Researcher: The binder, an antibody Fv, covers an acyl carrier protein along one helix and the shorter helical stretch beside it, a surface of hydrophobic side chains edged with acidic ones.

The target sequence is: MNEQEIFEKVQTIISEQLGVDKSQVTKDANFANDLGADSLDTVELVMAIEEAFNIEIPDDAAEQISNLQQAVDFISQKVAA

The starting design is: VH: QVQLVQSGAEVKKPGSSVKVSCKASGGISDLDLISWVRQAPGQGLEWMGWIILRSGLPNYAQKFQGRVIITADESSNTAYMELNSLKSEDTAVYYCAKMGFDYNPNGLFPSIGGLDIWGQGTMVTVSS VL: DIVLTQTPLSLPVSLGDQASISCRSSQSDLDSFGSNYFHWYLQKPGQSPKLLIYKVSNRASGVPDRFSGSGSGTDFTLKISRVEAEDLGVYFCSQHYSIRRQTFGAGTKLELK

Modeller: All structures and outcomes here are computed predictions, untested by experiment. Numbering runs sequentially along each chain; HC and LC mark the binder's heavy and light chains, and unprefixed residues are the target's. CDR-H2 meets L40 and E44, CDR-H3 lies between the two helical stretches, and the light chain faces E50 and the E56 to E63 region.

Researcher: After HC L31F and LC G34L, does the binder hold the target more or less avidly?

Modeller: Apparently neither; predicted binding is about the same. HC 31, in CDR-H1, packs on L40 either way. LC 34, in CDR-L1, hydrogen-bonds to D60 through its backbone, which leucine can also do. The starting design remains the incumbent.

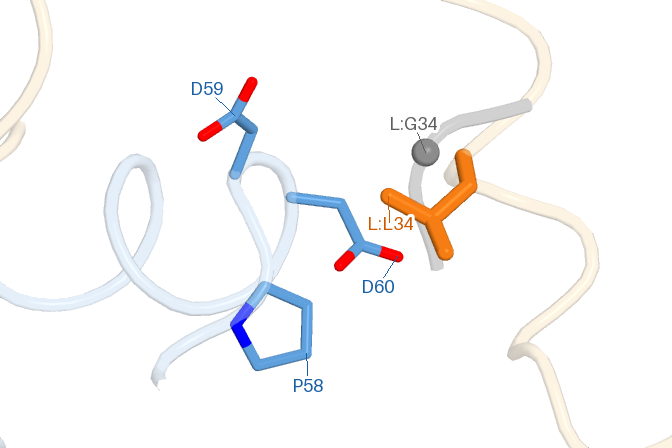
LC G34L near P58, D59 and D60, with the old side chain gray, the new one orange and target residues blue. Each close-up shows one of several predicted models, with close polar atoms joined by dashes; the text counts only contacts that most of the models share.

Researcher: Do HC I52K and HC F109Q make a weaker binder?

Modeller: Yes, far weaker by prediction, so both are dropped. HC I52 in CDR-H2 rests on L40 and E44, and HC F109 in CDR-H3 on V43, V46, D59 and A62. Losing two hydrophobic side chains may be the cause, but the candidate's pose is too uncertain to read new contacts.

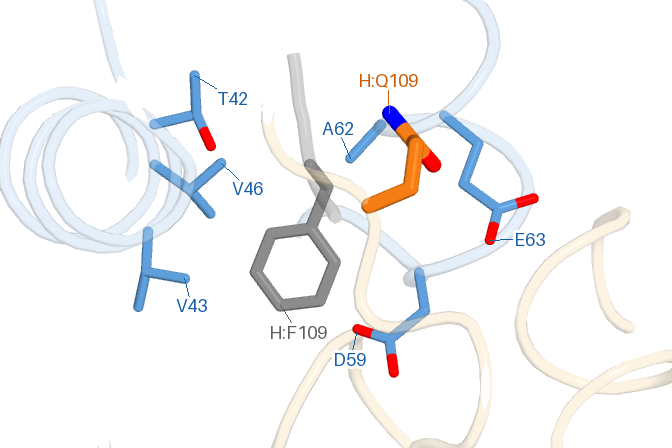
HC F109Q laid onto the incumbent's pose, near V43, V46, D59 and A62.

Researcher: Does HC S55L favour binding or disfavour it?

Modeller: The prediction disfavours it. This CDR-H2 serine hydrogen-bonds to E44, whereas leucine only packs against L40 and E44. HC R54 also loses its salt bridge to D41. A small hydrogen-bond donor seems to suit this acidic edge, and serine stays.

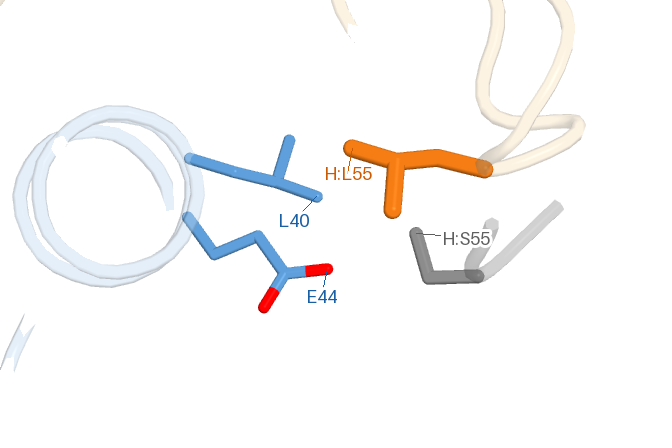
HC S55L beside L40 and E44.

Researcher: Is HC N104I predicted to strengthen or weaken binding?

Modeller: To strengthen it, making this candidate the incumbent. The CDR-H3 asparagine only grazes E63, and isoleucine has no lasting target contact. HC I52 gains V43 while other packing is lost, so the contacts don't explain the improvement.

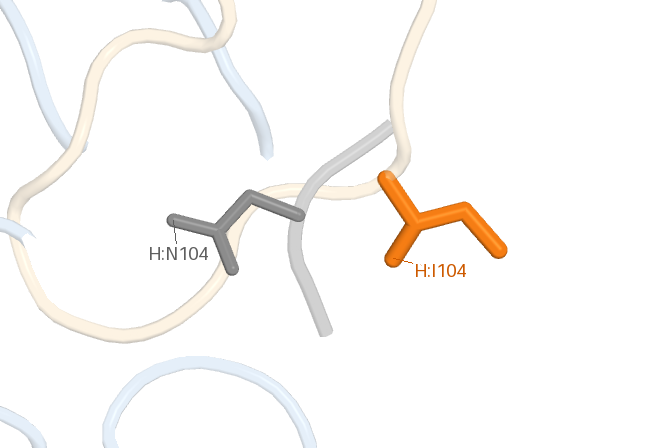
HC N104I, with the old binder laid onto the new pose and no target residue close enough to draw.

Researcher: With HC L57V and HC G107R, is binding more or less avid?

Modeller: Less avid in the prediction, and neither is kept. In CDR-H2, HC L57 reaches E44 and M47, the shorter valine only M47. In CDR-H3, HC G107 lies lightly against T42, A62, E63, I65 and S66, while arginine just brushes S66. Either change could be responsible.

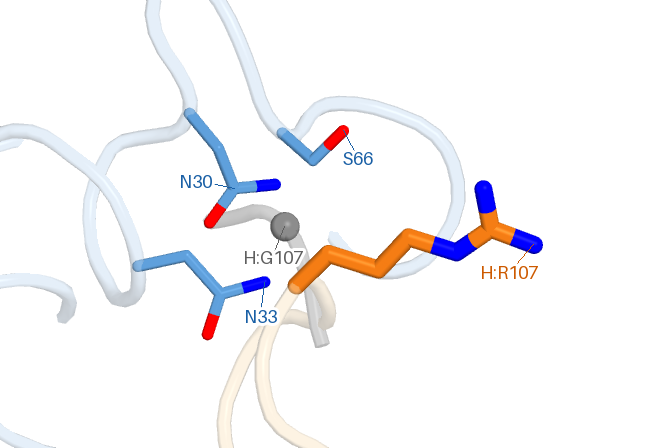
HC G107R near N30, N33 and S66, with the old binder laid onto the new pose.

Researcher: Does HC L108W weaken the binder?

Modeller: Yes, it is predicted to, so leucine stays. This CDR-H3 residue sits among F31, L45, V46, A62 and I65, hydrogen-bonding backbone to backbone with the last two. Tryptophan keeps most of the packing but trades those bonds for one to T42. Its bulk probably stops the loop from seating as before.

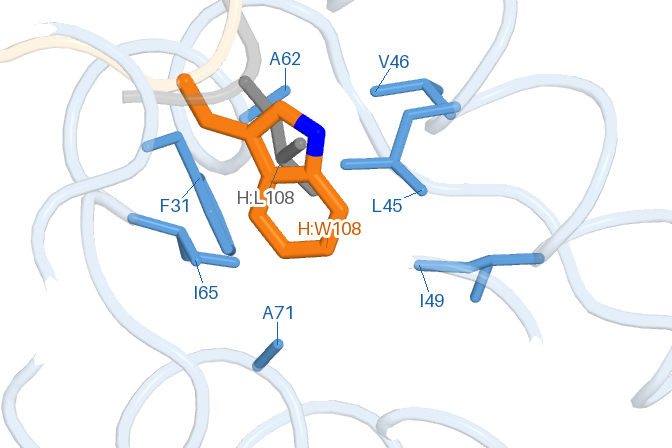
HC L108W among F31, L45, V46, A62 and I65.

Researcher: Does LC R100T favour binding?

Modeller: It disfavours modelled binding and is dropped. The CDR-L3 arginine packs on E50 and forms a salt bridge with it. Threonine, short and neutral, hardly reaches E50 or E56, which suggests the charge pair matters.

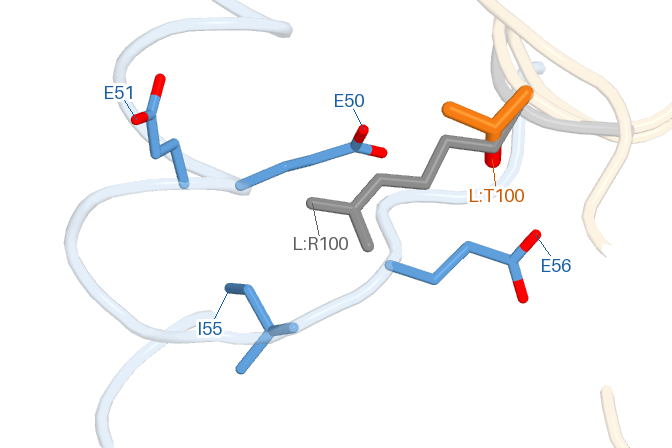
LC R100T near E50 and E56.

Researcher: Are HC F109R and LC R101S predicted to strengthen or weaken binding?

Modeller: To strengthen it, and both enter the incumbent. At HC 109, arginine keeps phenylalanine's packing on D59, A62 and E63 and adds a salt bridge to E63. In CDR-L3, serine gives up the LC R101 salt bridge to E56 and finds no stable partner. The new charge pair may outweigh the lost one, but the two effects aren't separated.

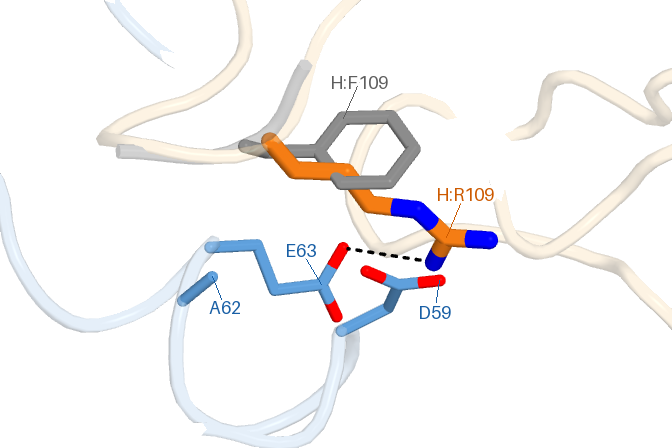
HC F109R beside D59, A62 and E63.

Researcher: After HC Y103R and HC P110H, both in CDR-H3, is binding more or less avid?

Modeller: Far less avid, as modelled, so the incumbent stands. HC Y103 has a backbone hydrogen bond to S39, and HC P110 packs on S39 and V43. Both replacements only skim S39, HC S111 loses its bond to it, and the pose shifts. The loop's fit against this helix appears disrupted.

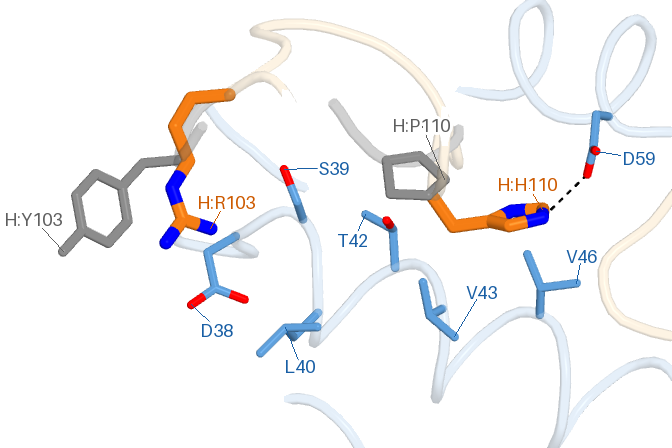
HC P110H and HC Y103R near S39, L40, T42 and V43.

Researcher: Do HC F101L and HC Y103G give a weaker binder?

Modeller: No, a stronger one by prediction, and this becomes the incumbent. At HC 101 in CDR-H3, leucine packs on S39 and L40 as phenylalanine does. Glycine at HC 103 still bonds to S39 through its backbone, and HC W50 gains M47. Smaller side chains may let the loop settle, though neither change can be credited alone.

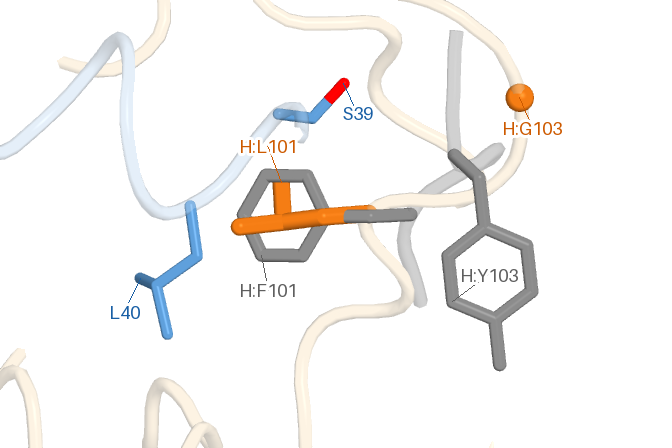
HC F101L and HC Y103G beside S39 and L40.

Researcher: Do HC G107Y and LC I99Q favour binding or disfavour it?

Modeller: They strongly disfavour it in the prediction and are dropped. Where glycine makes only glancing contact, tyrosine packs along E63 to S66. In CDR-L3, glutamine keeps the backbone bond to D59 but loses isoleucine's hydrophobic contact with V43. That loss, or strain from replacing a flexible glycine, may outweigh the added packing.

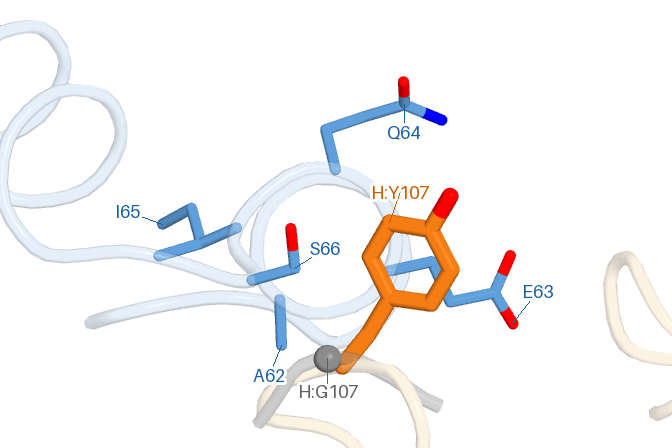
HC G107Y against E63, Q64, I65 and S66.

Researcher: Is HC P110Q predicted to strengthen or weaken binding?

Modeller: To weaken it greatly, so proline stays. Glutamine still touches V43 and adds a hydrogen bond to the T42 backbone, but the packing on S39 goes, as does the HC S111 bond to S39. Since this change comes alone, it suggests that proline's compact, rigid ring holds the loop in a useful shape.

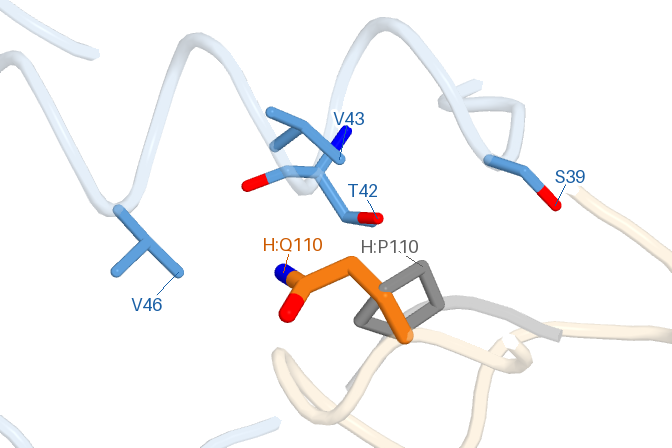
HC P110Q near S39, T42, V43 and V46.

Researcher: With HC G107M and HC P110L, is binding more or less avid?

Modeller: Predicted binding is much less avid, and neither is kept. Methionine swaps glycine's light contacts for packing on E63. Leucine keeps V43 but leaves S39 for D59. The pose moves and HC G103 loses its bond to S39, so hydrophobicity alone may not substitute for proline, though methionine could share the blame.

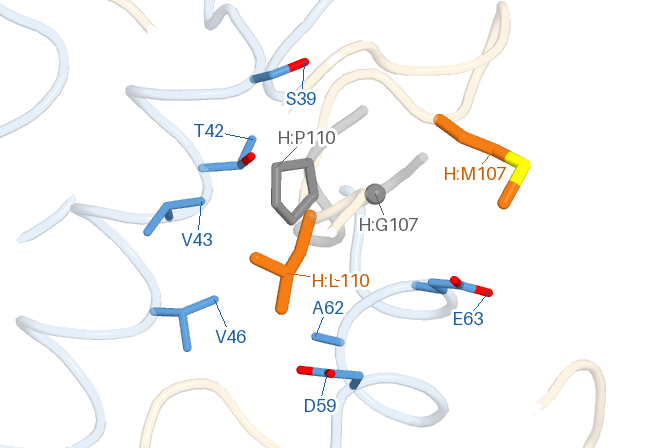
HC P110L and HC G107M near S39, V43, D59 and E63.

Researcher: Do HC P105I and HC G107F weaken the binder?

Modeller: Yes, the predicted loss is large, and the incumbent stands. HC P105 in CDR-H3 packs on D38, S39 and T42, isoleucine only on T42. Phenylalanine, unlike glycine, presses along E63 to S66, while HC S111 loses its bond to S39. Replacing both proline and glycine plausibly reshapes the loop.

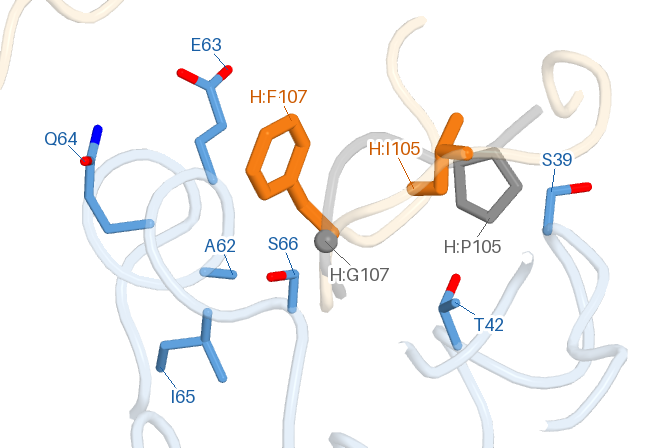
HC G107F and HC P105I near S39, T42 and E63 to S66.

Researcher: Does HC R109I favour binding or disfavour it?

Modeller: It disfavours predicted binding, and arginine stays. In the incumbent, arginine packs on D59 and E63 and forms salt bridges with both. Isoleucine packs on those and A62 but carries no charge, so this acidic pair appears to prefer a positive partner.

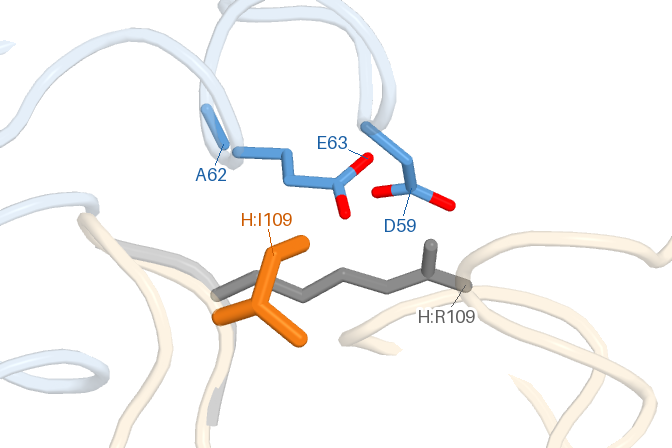
HC R109I beside D59, A62 and E63.

Researcher: Which design comes out best?

Modeller: The one carrying HC F101L, HC Y103G, HC N104I, HC F109R and LC R101S. It is predicted to bind far better than the start, with a confidently modelled interface.

Its sequence is: VH: QVQLVQSGAEVKKPGSSVKVSCKASGGISDLDLISWVRQAPGQGLEWMGWIILRSGLPNYAQKFQGRVIITADESSNTAYMELNSLKSEDTAVYYCAKMGLDGIPNGLRPSIGGLDIWGQGTMVTVSS VL: DIVLTQTPLSLPVSLGDQASISCRSSQSDLDSFGSNYFHWYLQKPGQSPKLLIYKVSNRASGVPDRFSGSGSGTDFTLKISRVEAEDLGVYFCSQHYSIRSQTFGAGTKLELK

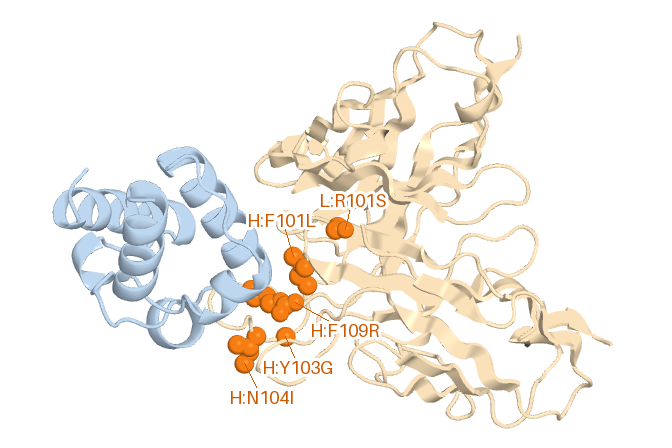
The final complex, target pale blue and binder pale orange, with side chains that differ from the start as orange spheres.

Researcher: What does this target want from a binder?

Modeller: The predictions favour a snug hydrophobic centre with polar partners around it. Leucine at HC 108 fits among F31, L45, V46 and I65, while HC W50, HC I52, HC L101 and LC I99 cover L40, V43 and M47 between them. The acidic edge suits arginine at HC 109 for D59 and E63, arginine at LC 100 for E50, and serine at HC 55 for E44, with HC R54 bridging D41 and E44.

They also favour keeping proline at HC 110 and the CDR-H3 backbone bonds to S39. HC P105 and HC G107 look worth keeping too, though their replacements only appear alongside other changes. The predictions argue against extra bulk at HC 107 or HC 108, and against trading the polar contacts at HC 55 and HC 109 for hydrophobic packing.